# Shaping a helical minibinder for a 5-formyltetrahydrofolate cyclo-ligase

A protein surface that mixes hydrocarbon with charge poses a double problem: a binder must shield the nonpolar side chains from water while leaving the polar groups with partners or solvent. The site considered here, on the 5-formyltetrahydrofolate cyclo-ligase of Nitrospinae bacterium CG11_big_fil_rev_8_21_14_0_20_56_8, was such a surface. Every structure and outcome described below was predicted by computation, and none was measured.

Target sequence: MAVLIPPLFQLVKAAIREKILRLRKGLRFDQIRAWSAEISLNLFSLEEYLQSRNVLYFLSLEREVQTGEMIERALGMGQKVFVPIVDREAGELKITGLPGLDIEFDAGPYGIREPARSFWDLVSPEVLDCIVAPGLAFDLRGGRIGYGAGYFDDLFLKVNPKAHRLAVAFDFQVLDSVPQTERDVNVEVIVTDKRVLRCKC

Starting design, an 87-residue minibinder: MKETFTDTELLNLLVAALELYEAYIAKIAERAEQTGTFGGPLPEPGQELYLAMEALLFDYLKNGGKYSEEQAEKLKELAEKIREELQ

Predicted starting complex, target first:
């Protein structure tokens, strides 16, 4: 009668997360920096990105794709930059304007930096034209495995339907396929240090 | 001497095996609906695939990404058997 999905499905996702996190832990910081620079060049080559005005970025952990220089370039080009704030009580992301990286940050949940509350400029997700999403693993159809809380999947459901859903990743984070459910929302473009993957749309 | 799986080959095998297992379960459920039967044990090929995946995943997660090459080869064989049965 019922399909016995949860144990194997969750175990496979956990194995993917474990492997990718271990691979990232093994990267040298000069390599992370160099690959993030290549990703930045590829991202800023995209017409749909360049025409976006209100762009959400994530604030990178040490061993993620580094978004700092991308954010500085976006601000310098006149784009409005937004970043997420985790609201664990509400189970959702709040979205704040980010005036620059030279401000006070607090340690947020999961080790992610958040602008100090005095800098919050909260907006509706509907104002976003473009989301530059993080993730641990991706596939060729735009599937994404995140850190497990589902915050970006929920965000994708709340944004303007015309907003571009982009992701940045190191190329080794791209698999042939990742496990998904109907609740998961695919990204449209995956930008890596080696290529731009336009996912079936 | 056996060849080892690369970093991505194992992950791709695990995802492919999961997808085959899910397709197999769906086929069994469809057959049960068409015949009006409820429940019953999963046929042996499905049970073998499930157990092989579970054993490998348990070791992988418990042992920091280590696994038995023998387990991975058996999983590959079982996944191929299911793939053929779904054709």
């Amino acid at each position: 009668m019922a399909v016995l999905i949860p144990p194997l499905f969750q175990l496979v996702k956990a194995a993917i997360r474990e492997k990718i996190l271990r691979l990232r832990k093994g990267l040298r910081f000069d390599q992370i920096r160099a690959w993030s620079a290549e990703i930045s060049l590829n991202l800023f080559s995209l017409e749909e990105y360049l025409q976006s005005r209100n762009v959400l970025y994530f604030l990178s952990l040490e061993r993620e794709v580094q978004t700092g220089e991308m954010i500085e370039r976006a601000l310098g080009m006149g784009q409005k930059v937004f970043v997420p704030i985790v609201d664990r009580e509400a189970g959702e992301l709040k979205i704040t304007g980010l005036p620059g990286l030279d401000i006070e940050f607090d340690a947020g949940p999961y080790g992610i930096r958040e602008p100090a509350r005095s800098f919050w400029d909260l907006v509706s997700p509907e104002v976003l034209d473009c989301i530059v999403a993080p993730g641990l693993a991706f596939d060729l159809r735009g599937g994404r495995i995140g850190y497990g809380a589902g915050y970006f999947d929920d965000l994708f459901l709340k944004v303007n339907p015309k907003a571009h859903r982009l992701a940045v990743a190191f190329d080794f984070q791209v698999l042939d396929s990742v496990p998904q459910t109907e609740r998961d929302v695919n990204v449209e473009v995956i930008v890596t240090d080696k290529r731009v993957l336009r996912c079936k749309c | 001497m056996k060849e080892t799986f690369t970093d991505t080959e194992l992950l791709n095998l695990l995802v492919a095996a999961l997808e085959l297992y899910e397709a197999y379960i769906a086929k069994i459920a469809e057959r049960a609906e068409q015949t009006g039967t409820f429940g019953g044990p999963l046929p042996e090929p499905g049970q073998e695939l499930y157990l092989a995946m579970e054993a490998l995943l348990f070791d992988y997660l418990k042992n920091g990404g280590k696994y038995s090459e023998e387990q991975a080869e058996k999983l590959k064989e079982l996944a191929e058997k299911i793939r053929e049965e779904l054709q």

The target presented a helical stretch running from nonpolar L8, F9, L11, V12, A14, A15 and I16 to charged E18, K19 and R22, beside a loop spanning L175 to P179. The binder met it with its first and second helices and the loop following the second. All replacements were made in the binder, each variant being built on the running best and compared with it. The starting design held that role first.

## E54K

E54, in the binder's second helix, only grazed target L8. Reversing its charge left predicted affinity essentially unchanged, and the replacement was not kept. Lysine stayed equally peripheral, which suggested that charge mattered little here.

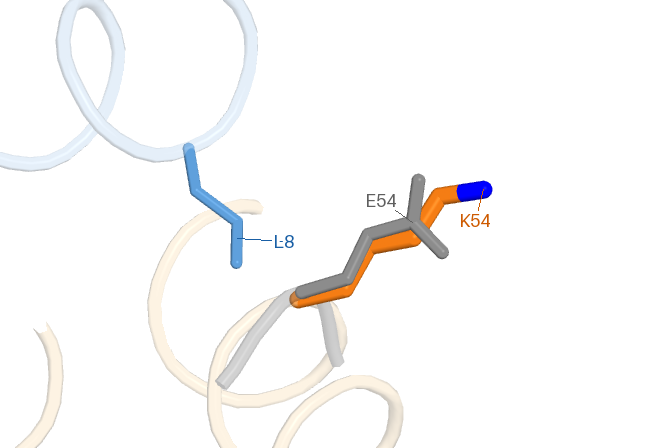
E54K beside target L8, with the old side chain in gray, the new one in orange and target residues in blue, as in all close-ups. These views use one predicted model apiece and draw its polar contacts as dashes; some don't hold up in repeat predictions, and the text doesn't count them.

## E22I and L61M

E22 of the first helix lay just within reach of target F9, while L61 of the second covered target A14 and A15. Together the replacements were expected to reduce affinity greatly. I22 met target I5, and M61 added target E18 to the alanines. Binder Y21 and I25 also reached target I5, and binder Y50 reached target L4. These added contacts did not explain the loss, and neither replacement could be singled out.

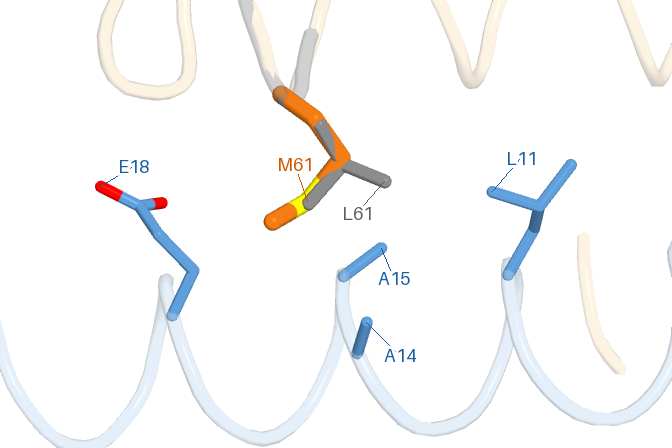
L61M with target L11, A14, A15 and E18.

## L61V

Binder L61, resting on target A14 and A15, was shortened to valine. The modelled interface deteriorated sharply. V61 retained A15 but no longer reached A14. Alanines project very little, so covering both probably depended on leucine's length and shape; valine is also less favorable in a helix.

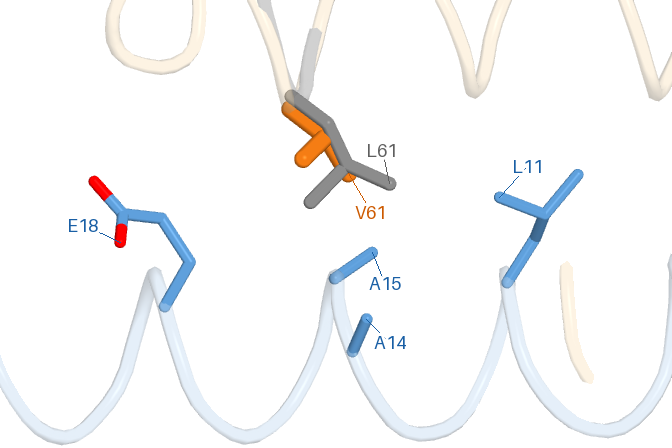
L61V with target L11, A14, A15 and E18.

## L14R and E19Q

In the first helix, L14 brushed target V12 and A15, and E19 formed a hydrogen bond with target S177. Replacing both was expected to hurt badly, and no reliable binding arrangement emerged. Arginine may have been poorly tolerated beside nonpolar groups, or glutamine may have accepted the hydrogen bond less well than glutamate.

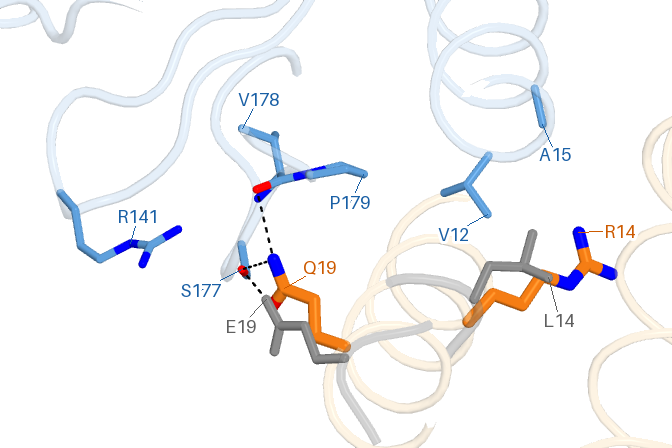
L14R and E19Q with target V12, A15, R141 and S177 to P179.

## L11I

Binder L11, in the first helix, lay against target I16, K19 and L175. Its isomer isoleucine was expected to enhance affinity, and this variant became the running best. I11 kept I16 and K19 but exchanged L175 for A15. Binder D7 moved its salt bridge from target K19 to R22, binder N12 lost its hydrogen bond to the backbone of target D176, and binder V15 lost contact with target V178. Branching nearer the backbone may have seated the binder better on the target helix, at some cost along the loop.

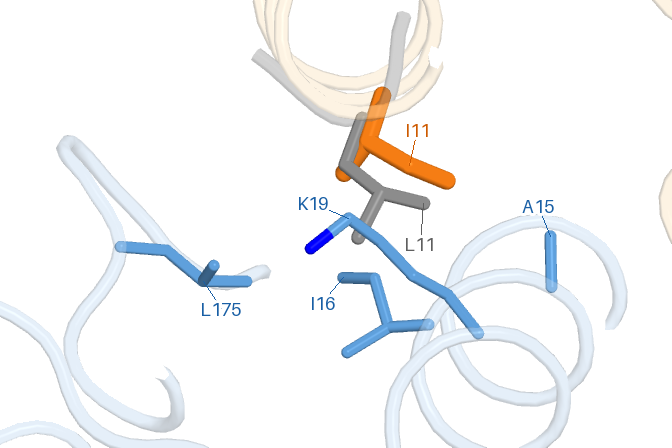
L11I with target A15, I16, K19 and L175.

## L57W and G64D

L57 in the second helix contacted target L11 and V12, and the backbone of G64, in the following loop, was hydrogen-bonded to target R22. With both replaced, predicted affinity fell steeply and the binder could not be placed with confidence. Tryptophan may have been too bulky, or the loop may have needed a conformation most accessible to glycine.

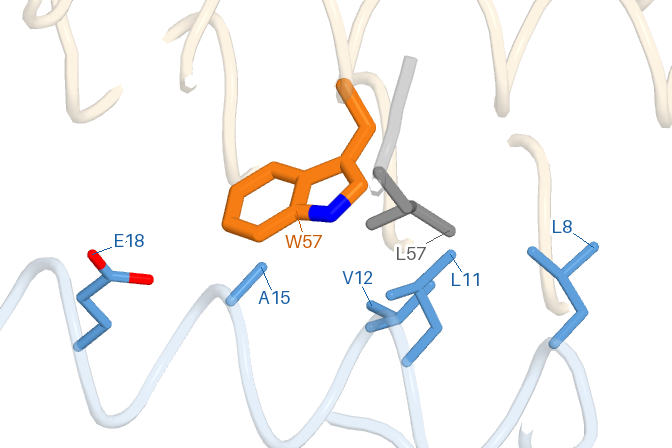
L57W with target L8, L11, V12, A15 and E18.

## L18P and L61F

L18 of the first helix nestled among target L8, F9, V12 and P179, while binder L61 covered target A14 and A15. This pair was expected to hurt severely, yielding no dependable model of the complex. Proline lacks the amide hydrogen needed within a helix and could have distorted it, although the ring at position 61 might also have contributed.

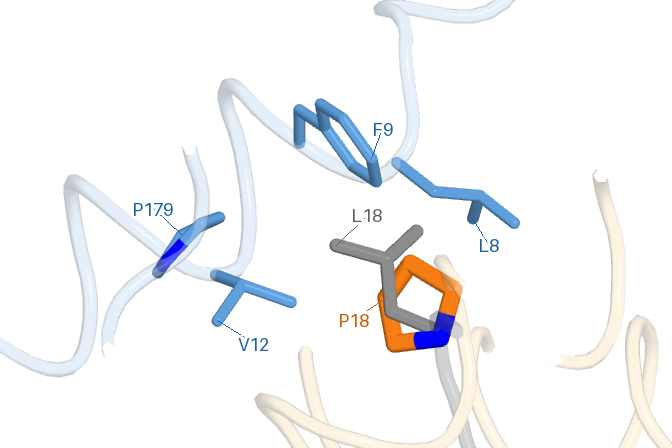
L18P with target L8, F9, V12 and P179.

## Y50L and L61F

Both positions belonged to the second helix, where Y50 leaned on target L8 and L61 on target A14 and A15. The modelled interface deteriorated drastically, leaving the binder's position uncertain. Phenylalanine may have crowded the alanine surface, but removal of the ring at position 50 was another possible cause.

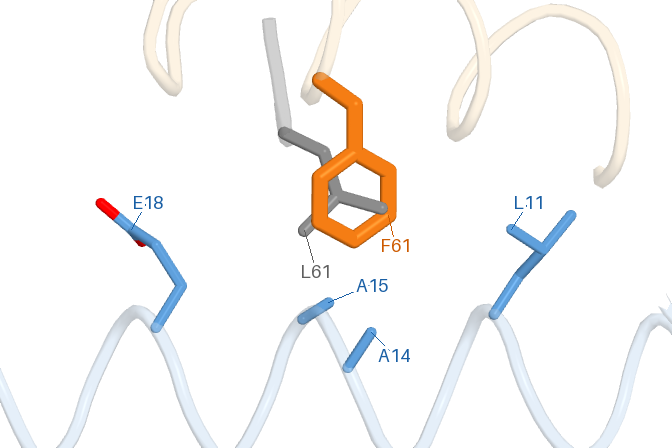
L61F with target L11, A14, A15 and E18.

## V15E and L61K

Charges were introduced at V15, which sat in the first helix against target S177, and at L61, over target A14 and A15. A large reduction in affinity was predicted, with no credible docking geometry. Burying a charge without a partner costs hydration energy, and either replacement could have incurred that penalty.

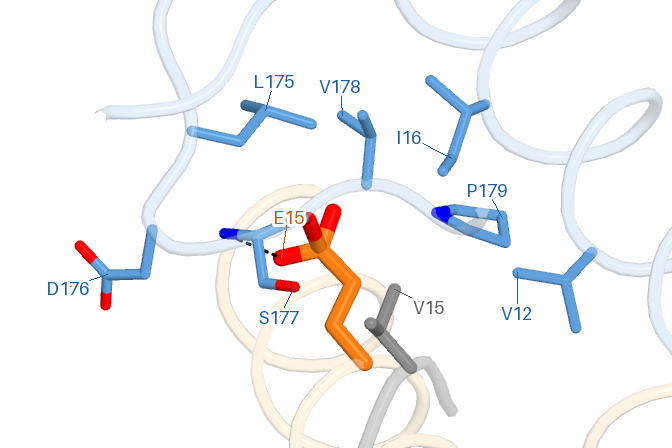
V15E with target V12, I16 and L175 to P179.

## L57F

Binder L57, in contact with target L11 and V12, became phenylalanine. This change alone was expected to reduce affinity greatly, and the prediction gave no trustworthy complex. Since both residues are hydrophobic, shape was the likelier problem: a rigid ring probably could not occupy the space that leucine filled.

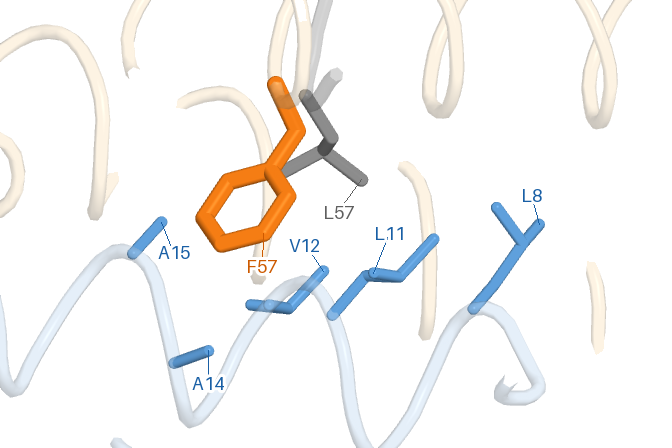
L57F, overlaid on the earlier design's pose, with target L8, L11, V12, A14 and A15.

## L18I and L57E

Binder L18 touched target L8, F9, V12 and P179, and binder L57 shared V12 while also touching target L11. Their joint replacement was expected to do considerable harm, and the binding mode could not be established. A carboxylate at position 57 would have faced hydrocarbon, a plausible liability, though the altered branching at position 18 could not be cleared.

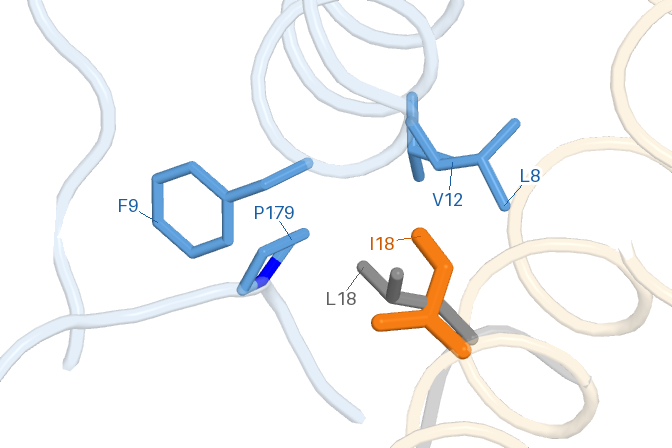
L18I, overlaid on the earlier design's pose, with target L8, F9, V12 and P179.

## N12R

N12, in the first helix, lay against target D176 and formed a hydrogen bond with it. Arginine was expected neither to help nor to hurt appreciably, and it was not retained. R12 made a salt bridge with D176, while binder I11 lost contact with target K19. The ion pair may merely have offset the lost interactions and the cost of ordering a long side chain.

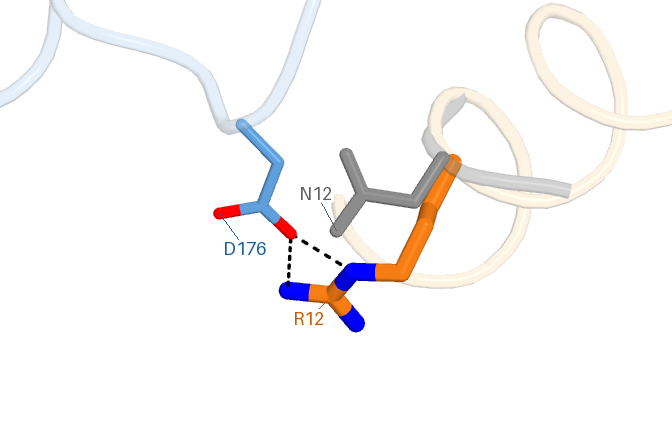
N12R with target D176.

## I11A and L18D

In the first helix, I11 contacted target A15, I16 and K19, and L18 occupied the target patch of L8, F9, V12 and P179. The modelled interface deteriorated profoundly, with no convincing placement of the binder. Alanine removed nonpolar bulk and aspartate introduced charge opposite a hydrophobic surface; either might have been enough.

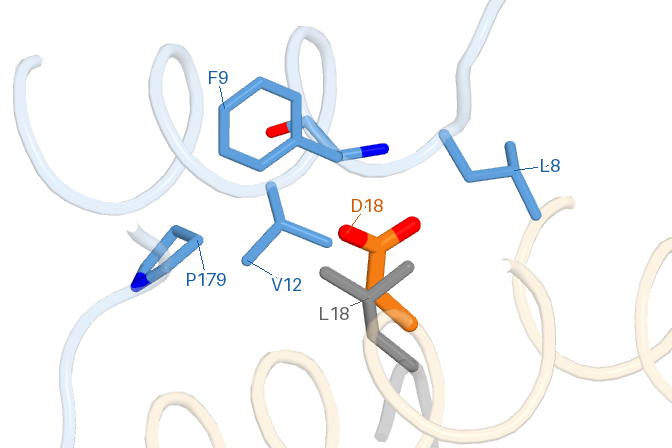
L18D with target L8, F9, V12 and P179.

## D7F and G65V

D7 of the first helix rested against target K19 and paired with target R22, while loop residue G65 skirted target E18 and R22. The combination was expected to reduce affinity. F7 touched target I16 and K19 but could not form the salt bridge, and V65 made no consistent contact. The binder shifted: its L14 gained target V12 and its V15 gained V178 and P179, whereas its I11 lost A15 and K19 and its L18 lost P179. The missing ion pair or a stiffer loop could have been responsible.

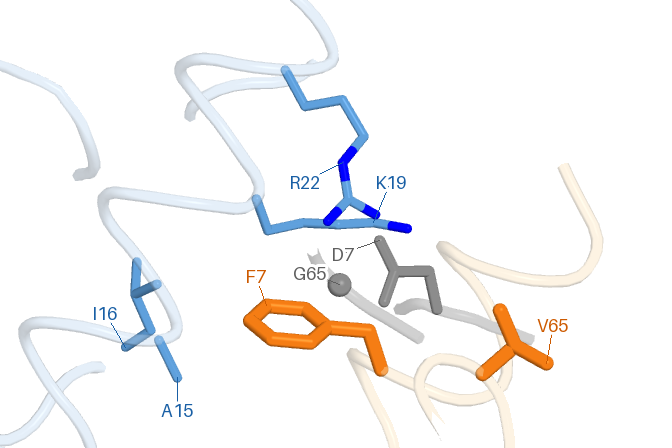
D7F and G65V with target A15, I16, K19 and R22.

## D7E and Y50H

Binder D7 contacted target K19 and formed a salt bridge with R22, and binder Y50 lay on target L8. The modelled interface improved, and both replacements were carried into the running best. E7 and H50 kept the same partners, while binder I11 lost target K19 and binder Y60 lost a hydrogen bond to target R22. The contacts thus offered no clear explanation. Glutamate's greater reach and helix preference may have helped, as may the smaller ring, but the effects were not separated.

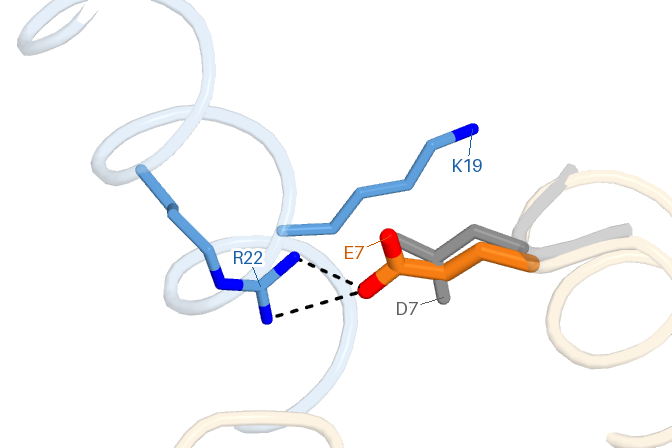
D7E with target K19 and R22.

## L18F and E22V

Within the first helix, L18 engaged target L8, F9, V12 and P179, and E22 had only marginal contact with F9. This variant was expected to hurt affinity. F18 retained leucine's partners, and V22 found no stable one. Binder I11 regained target K19, but binder H50 lost target L8, perhaps because the larger ring disturbed the packing there.

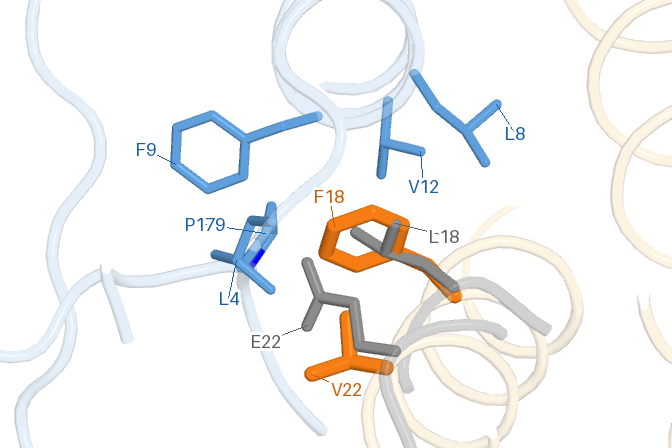
L18F and E22V with target L4, L8, F9, V12 and P179.

## L18F and Y21F

Binder L18, set among target L8, F9, V12 and P179, was replaced together with Y21, a first-helix neighbor resting on target L8. The modelled interface deteriorated. Both phenylalanines preserved the previous contacts, so these did not reveal whether the added bulk or the missing hydroxyl was at fault.

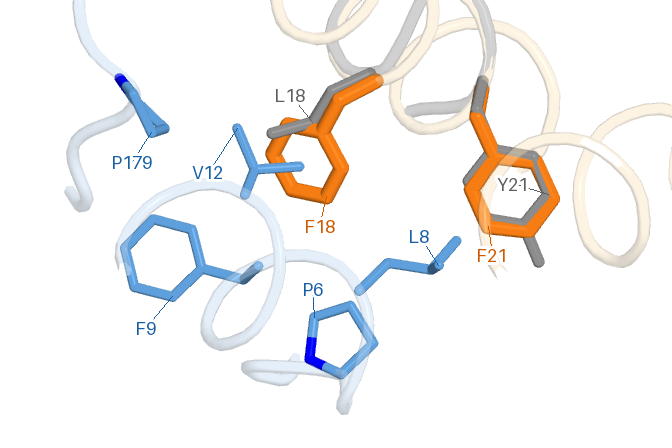
L18F and Y21F with target P6, L8, F9, V12 and P179.

## L18F

Here binder L18 was the only residue changed, again opposite target L8, F9, V12 and P179. Phenylalanine was expected to reduce affinity on its own. It touched the same residues, suggesting that the flat ring fitted them less well than leucine. This replacement could therefore have accounted for the losses in both pairs that contained it.

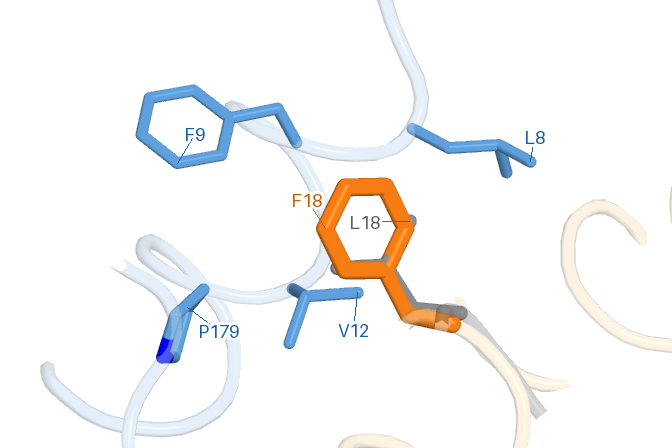
L18F with target L8, F9, V12 and P179.

## The resulting design and the preferences of the site

The best design overall carried D7E, L11I and Y50H. Its interface was modelled with confidence, and its predicted affinity was far better than that of the starting design.

Final sequence: MKETFTETELINLLVAALELYEAYIAKIAERAEQTGTFGGPLPEPGQELHLAMEALLFDYLKNGGKYSEEQAEKLKELAEKIREELQ

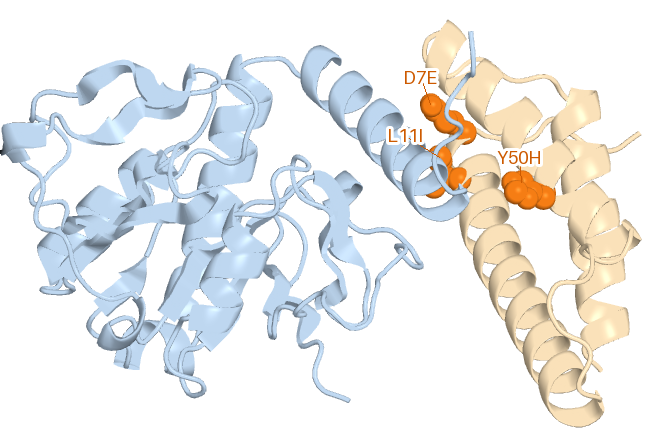
The final complex, with the target in pale blue, the binder in pale orange and the side chains that differ from the start as orange spheres.

The predictions favored closely fitted aliphatic side chains along the target helix. In the binder, these were isoleucine at 11 against target A15 and I16, leucine at 18 against L8, F9, V12 and P179, leucine at 57 against L11 and V12, and leucine at 61 over A14 and A15. Binder Y21, H50 and M53 surrounded target L8, with binder F58 and Y60 covering more of the helix, although their individual contributions were not established.

Polar partners bordered this core in the favored model. An acidic residue at binder position 7 and the backbone of binder G64 engaged target R22, and binder T8 was hydrogen-bonded to target K19. Along the target loop, binder V15 and E19 met S177, and either asparagine or arginine at binder position 12 served D176. Position 54 tolerated either charge.

The predictions argued most directly against phenylalanine at binder positions 18 and 57 and against shortening position 61 to valine. Charges in the nonpolar core, proline in the first helix and replacement of the loop glycines were also disfavored, though only in paired changes. Overall, the models favored preserving the shape of the nonpolar fit and keeping charged groups at its edges.